Engineering an antibody Fv against a dodecin domain-containing protein

The target, a dodecin domain-containing protein from Actinomycetes: MTDRTYRVTEIVGTSAESVDEAIRNGIRRASQTLRHLDWFEVTEVRGHIEAGEVAHFQVGMKVGFRLEDA

The starting Fv: VH: EVQLVQSGAEVKKPGSSVKVSCKASGGSLYYYYISWVRQAPGQGLEWMGGINESLGELNYAQKFQGRVTITADESTSTAYMELSSLRSEDTAVYYCARTPDPEDDDSDSWGQGTLVTVSS VL: NFMLTQPHSVSESPGKTVTISCTRSSGSDDGTYVYWYQQRPGSAPTTVIYRDDKRPSGVPDRFSGSIDSSSNSASLTISGLKTEDEADYYCQSPDLSLLVDVFGGGTKLTVL

Folding the sequences together gives this model.
Amino acid sequence: MTDRTYRVTEIVGTSAESVDEAIRNGIRRASQTLRHLDWFEVTEVRGHIEAGEVAHFQVGMKVGFRLEDA
Amino acid sequence: EVQLVQSGAEVKKPGSSVKVSCKASGGSLYYYYISWVRQAPGQGLEWMGGINESLGELNYAQKFQGRVTITADESTSTAYMELSSLRSEDTAVYYCARTPDPEDDDSDSWGQGTLVTVSS
Amino acid sequence: NFMLTQPHSVSESPGKTVTISCTRSSGSDDGTYVYWYQQRPGSAPTTVIYRDDKRPSGVPDRFSGSIDSSSNSASLTISGLKTEDEADYYCQSPDLSLLVDVFGGGTKLTVL
Repeated sequence: MTDRTYRVTEIVGTSAESVDEAIRNGIRRASQTLRHLDWFEVTEVRGHIEAGEVAHFQVGMKVGFRLEDA
Repeated sequence: EVQLVQSGAEVKKPGSSVKVSCKASGGSLYYYYISWVRQAPGQGLEWMGGINESLGELNYAQKFQGRVTITADESTSTAYMELSSLRSEDTAVYYCARTPDPEDDDSDSWGQGTLVTVSS
Repeated sequence: NFMLTQPHSVSESPGKTVTISCTRSSGSDDGTYVYWYQQRPGSAPTTVIYRDDKRPSGVPDRFSGSIDSSSNSASLTISGLKTEDEADYYCQSPDLSLLVDVFGGGTKLTVL
């Protein structure tokens, strides 16, 4: 196995449209900040309900990113 | 195409509050992280906090915790920063800014600034 | 939190190249991108480099960014200096949590 060091942080992605769009929104945001974003793990799916409709989806995720070596 | 247009200059008394608006024209704020940054006369840039409505992110700098409230209204594409218990040290230009998105290739990500003057 | 340290001022002649450093105070690389902003006197800041080394539309290619993980630092390089480049320059990087943005103290560039 290649010796790599990863850090893991938690994010929440949201979308009025779908769970998969919520995931993509979260990853897009994280990729603007974190170098070498390699993987994600969904930890929870939640939603807000208004007037009998899903107002938005909330997807909690752990994201893993590789640290650079000197 | 997205331009950030801020509300006009304000003169405030110590102990009062100010609410600065930041409207995105030509686009939406929903998917972007909007930061609030201030600059006192002759000083550098100081981050105050930020919001990303699509991700439910809301963050405040420790220094301003308890005095700053940042909100957004998706329907009007407007973000707000309210600073309470104003002191003379809060005299500064207040900016809103967003991070450039490679898919939206917008080269200008800062509002024009809002001067807030706190004088007794 | 960490700090970003920049030289207070730098100067160089028109046509020459200047490099402005931005050094992170904590030890190992946190894995977060560095951004660079230009602020001319009396004006709002504008972004000249995002995500370490990328230029927004409208920024001349004589502006470039780089990082050096071994020294925990980033650099803004401006080649072919013009008098219009005289400005304050700030680096910025978010912390690991993506929740806090850290700005450098700024560097005044004088073009002599």

The site centres on a target helix bearing Asn25, Arg28, Arg29, Gln32 and Thr33, together with the following loop (Leu34, Arg35) and strand residues including Arg7, Thr14 and Phe65. Binder residues are marked HC (heavy chain) or LC (light chain), and unmarked residues belong to the target. Numbering is sequential along each chain. Every structure and binding outcome here is computed rather than measured. Each trial mutates the incumbent, the best design so far, and its mutations are carried forward only if they improve on it.

1. Following HC Y31K, the binder is predicted to bind about as tightly as the incumbent. The CDR-H1 tyrosine packs against Asn25, whereas lysine gives up that contact and brings a positive charge near Arg28. Neither change appears to cost much.

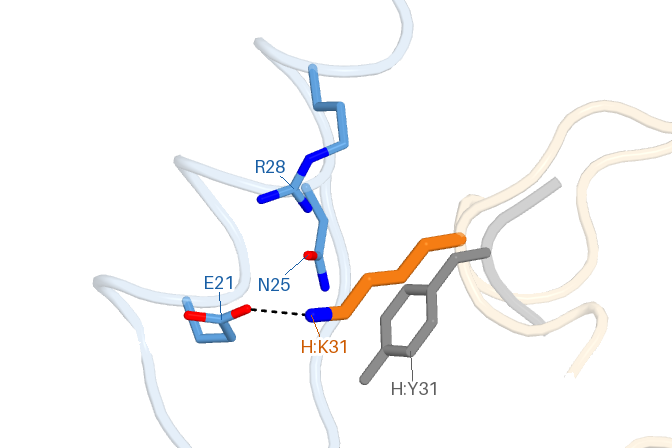
HC Y31K beside Glu21, Asn25 and Arg28, with the old side chain gray, the new one orange and target residues blue. Here and below, any dashes link polar atoms that lie close in one sampled model; the text follows the consensus of the predictions, so the two can differ.

2. For LC L99G, the predicted outcome is essentially no change in affinity. Neither residue keeps a lasting contact with the target, which probably explains why this CDR-L3 side chain is dispensable.

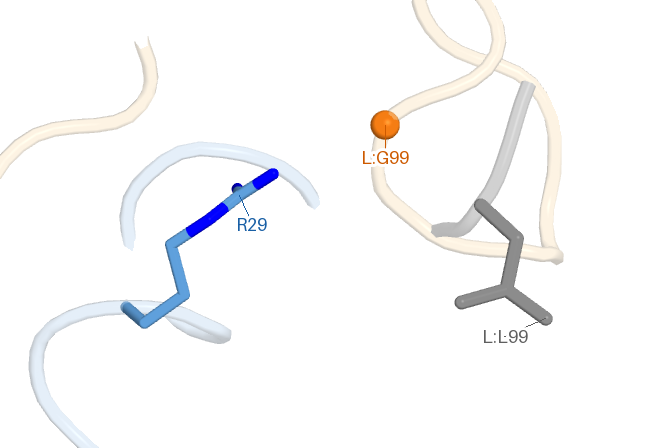
LC L99G with target Arg29.

3. In the variant with HC D106S, LC Y33S and LC D53T, the modelled hold on the target is weaker. Neither aspartate has a stable target contact, but LC Tyr33 in CDR-L1 lies against Gln32, Thr33, Leu34 and Arg35. Losing its ring is the likeliest cause, although the variant cannot be placed reliably and the mutations are not separated.

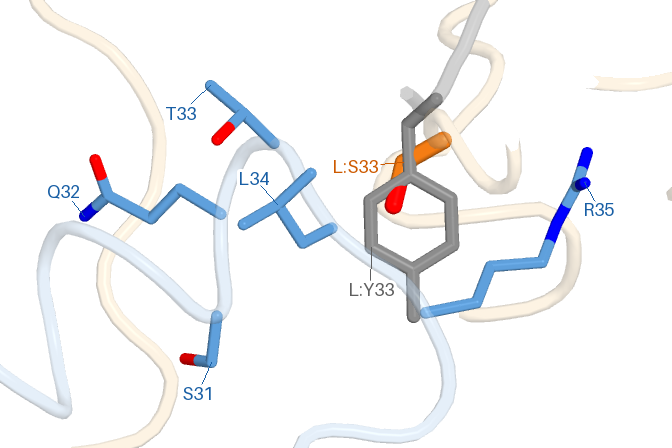
LC Y33S with target residues Ser31 to Arg35.

4. In terms of predicted binding, HC E53Y, LC T32Y and LC Y33E make the binder inferior to the incumbent. HC Glu53 only grazes Thr14, while LC Thr32 and LC Tyr33 pack at the helix end and hydrogen-bond through their backbones to Arg35 and Thr33, respectively. Added bulk and charge may disrupt this fit, but the variant's pose is too uncertain to tell.

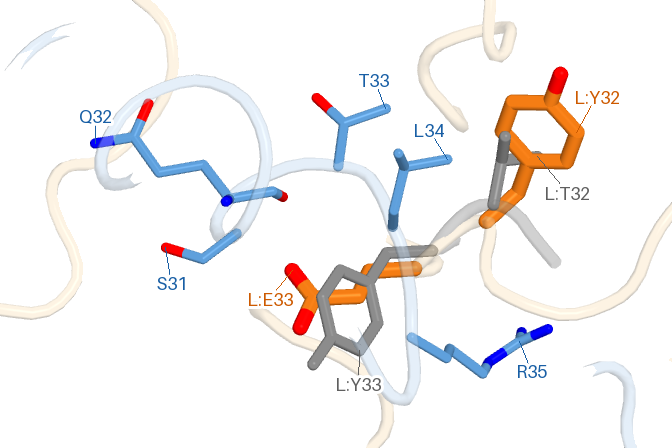
LC Y33E and LC T32Y laid onto the earlier design's pose, with target residues Ser31 to Arg35.

5. Computed binding after HC N52Y, HC E103W and LC R51S is on par with the incumbent's. The new tyrosine and tryptophan rest against Arg29 and Arg28, respectively, as aromatic rings often do with arginine. However, LC Arg51's contact with Gln32 disappears, and the Arg7 salt bridge passes from LC Asp30 to LC Asp29. Gains and losses may cancel.

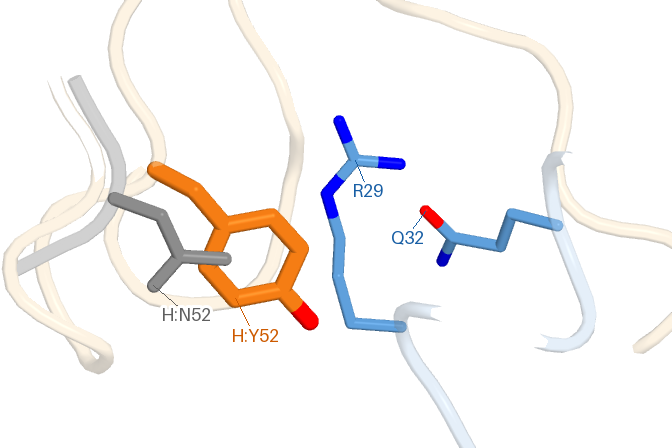
HC N52Y with target Arg29 and Gln32.

6. Following HC G56R, the binder is expected to bind about as tightly as before. The CDR-H2 glycine hardly reaches Thr14, while arginine packs against and hydrogen-bonds to target His56. The cost of ordering a long, flexible side chain may offset these contacts.

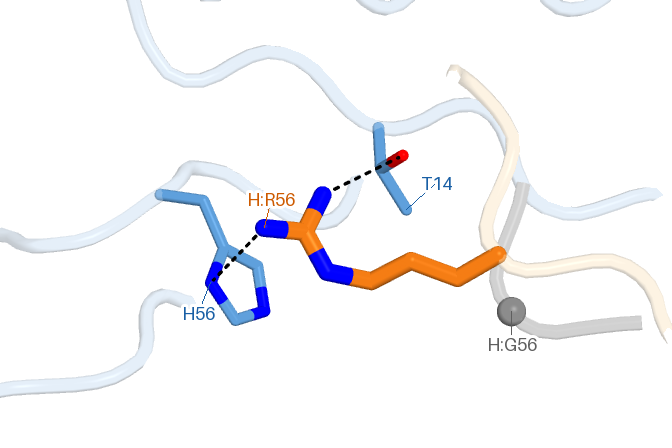
HC G56R with target Thr14 and His56.

7. For HC L55T, the predicted outcome is a large gain of affinity. The CDR-H2 leucine touches Gly13, Asn25 and Arg29, and its backbone bonds to Thr14. Threonine keeps only the Arg29 contact, but HC Tyr30 and the backbone of HC Glu53 now hydrogen-bond to Thr14, and HC Ser54 meets Asn25. The smaller side chain seems to let its neighbours settle against the target. This variant becomes the incumbent.

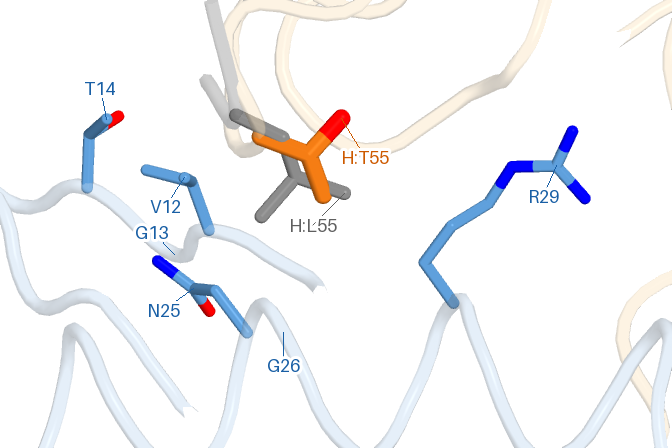
HC L55T with target Gly13, Thr14, Asn25 and Arg29.

8. In the variant with HC D106S and LC P94F, the modelled hold is stronger. HC position 106 has no lasting contact before or after. In CDR-L3, phenylalanine replaces proline against Thr33, while packing of LC Thr32 with Thr33 and LC Arg51 with Gln32 is lost. The larger ring may cover Thr33 better, but neither mutation is tested alone. Both are carried forward.

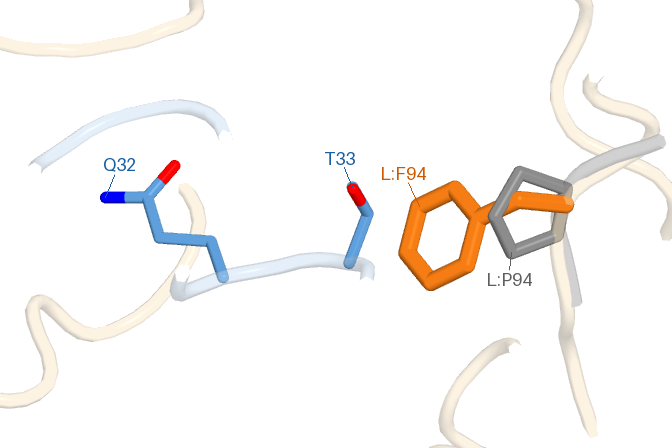
LC P94F with target Gln32 and Thr33.

9. In terms of predicted binding, HC T99E makes the binder inferior to the incumbent. Both side chains at this CDR-H3 position contact Gln32, and LC Thr32 even regains Thr33, so the contacts do not explain the loss. Partly burying a charge is one possible cost.

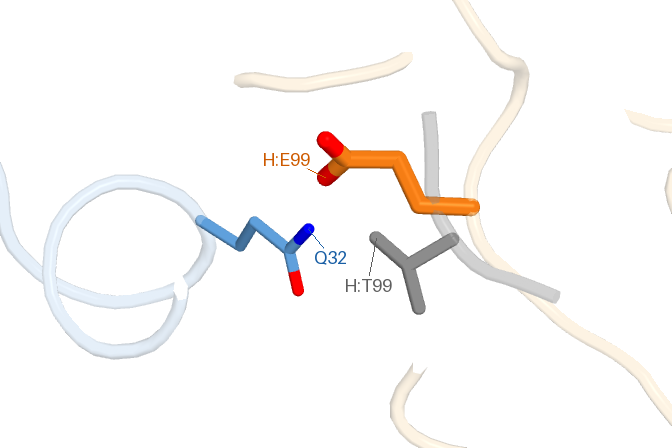
HC T99E with target Gln32.

10. Computed binding after HC Y31F, HC D101N and LC D29S is worse than the incumbent's. Phenylalanine keeps Asn25 but loses the tyrosine's current hydrogen bond to Glu21 and packing with Arg28. The salt bridges from HC Asp101 to Arg28 and LC Asp29 to Arg35 also vanish. Removing acids from an arginine-rich site plausibly hurts, though each mutation's share is unknown.

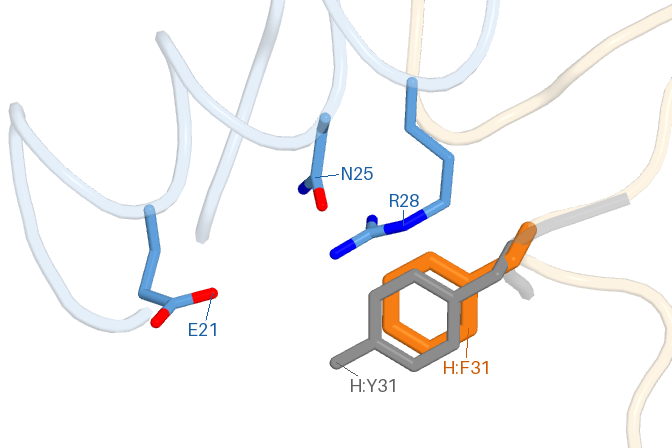
HC Y31F with target Glu21, Asn25 and Arg28.

11. Following HC T55L, HC P100G and HC P102S, the binder is predicted to bind far less tightly. Leucine again touches Gly13 and Asn25, while HC Tyr30 and HC Glu53 lose their bonds to Thr14 and HC Tyr31 leaves Asn25, largely reversing trial 7. In CDR-H3, glycine gains a backbone bond to Gln32, but serine loses proline's packing there. Removing the prolines may also loosen that loop.

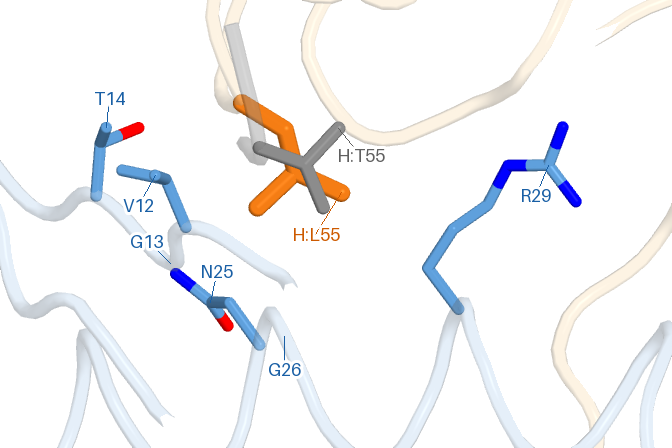
HC T55L with target Gly13, Thr14, Asn25 and Arg29.

12. For HC Y31K on the present incumbent, the predicted outcome is again little change in affinity. Lysine loses the Glu21 hydrogen bond and Asn25 contact but lies against Arg28 despite their like charges. This tolerance suggests that the lost salt bridges matter more than the tyrosine in trial 10.

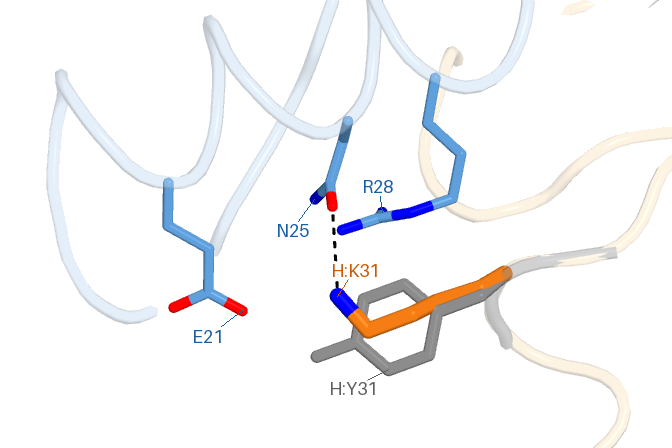
HC Y31K with target Glu21, Asn25 and Arg28.

13. In the LC Y33S variant, the modelled hold is weaker. Serine preserves the backbone pairing and packing with Thr33 but no longer covers Gln32, Leu34 or Arg35. New contacts from LC Arg51 to Ser31 and Gln32 do not compensate. Because this mutation stands alone, it supports the inference that the broad ring matters.

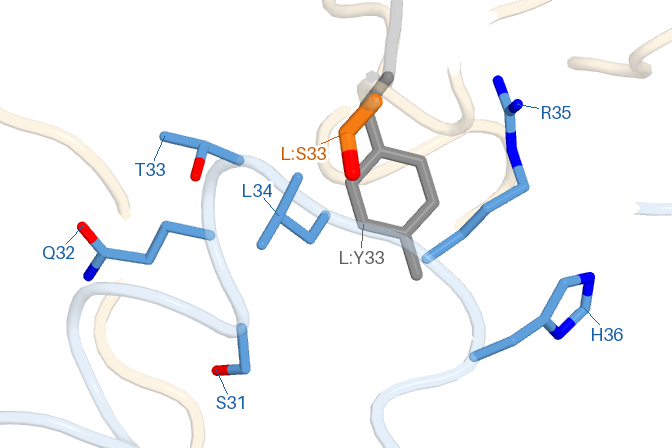
LC Y33S with target residues Ser31 to His36.

14. In terms of predicted binding, HC Y31K with LC D101Y leaves the binder on par with the incumbent. Lysine now replaces the hydrogen bond to Glu21 with a salt bridge but still sits against Arg28. The CDR-L3 tyrosine hydrogen-bonds to Arg29, where aspartate had no stable contact, and LC Ser69 packs against Glu68. Charge repulsion and the lost Asn25 contact may offset these additions.

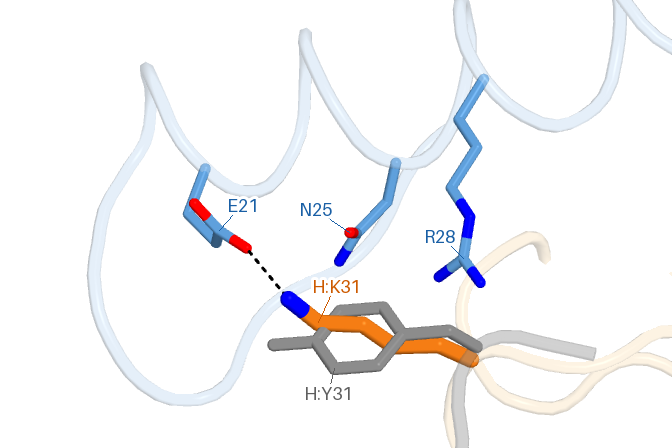
HC Y31K with target Glu21, Asn25 and Arg28.

15. Computed binding after HC N52S, HC E53R and HC P100I is better than the incumbent's. Serine drops asparagine's faint contact with Arg29, arginine keeps glutamate's backbone bond to Thr14, and isoleucine, like proline, only brushes Gln32. These contacts do not explain the gain, which may reflect loop shape. All three mutations enter the incumbent.

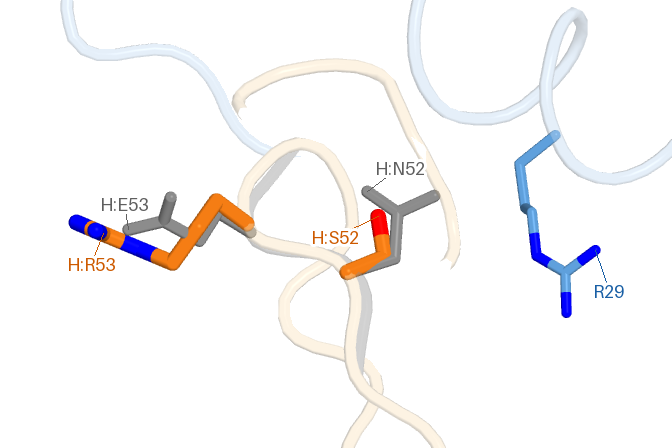
HC E53R and HC N52S with target Arg29.

16. Following HC S54Y, HC T55L and HC E103M, the binder is predicted to bind far less tightly. Tyrosine keeps Asn25 but loses serine's backbone-to-backbone bond with Thr14, and methionine forfeits glutamate's salt bridge to Arg28. Leucine still touches Arg29, yet HC Arg53 releases Thr14, and HC Asp101 loses its bond to Gln32. The weakened bonding to Thr14 echoes trial 11 and casts suspicion on leucine, although all three mutations may contribute.

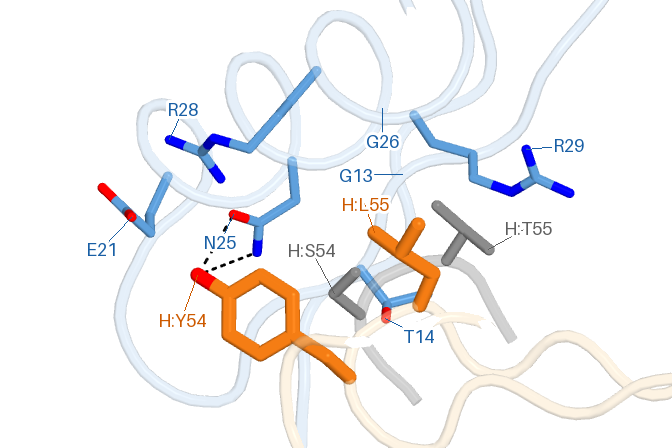
HC S54Y and HC T55L with target Thr14, Asn25, Arg28 and Arg29.

The best design comes from trial 15 and is predicted to bind far better than the start. It carries HC N52S, HC E53R, HC L55T, HC P100I, HC D106S and LC P94F: VH: EVQLVQSGAEVKKPGSSVKVSCKASGGSLYYYYISWVRQAPGQGLEWMGGISRSTGELNYAQKFQGRVTITADESTSTAYMELSSLRSEDTAVYYCARTIDPEDDSSDSWGQGTLVTVSS VL: NFMLTQPHSVSESPGKTVTISCTRSSGSDDGTYVYWYQQRPGSAPTTVIYRDDKRPSGVPDRFSGSIDSSSNSASLTISGLKTEDEADYYCQSFDLSLLVDVFGGGTKLTVL

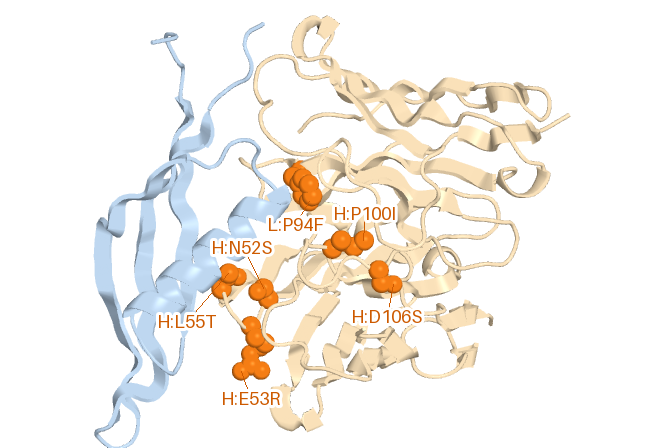
The final complex, with the target pale blue, the binder pale orange and side chains that differ from the start as orange spheres.

Against this target, the predictions favor a CDR-H2 whose backbone at HC positions 53 and 54 bonds to Thr14, helped by a compact threonine at HC position 55. They favor acids facing the arginines: HC Asp101 and HC Glu103 at Arg28 and, though never varied, HC Glu57 at Arg29 and LC Asp52 at Arg35. At the helix end they favor aromatic cover from LC Tyr33 and possibly LC Phe94, with neutral HC Thr99 against Gln32. They argue against leucine at HC position 55, glutamate at HC position 99, shrinking LC Tyr33 and, less certainly, removing the salt-bridging acids. Extra side-chain contacts alone often bring no predicted gain.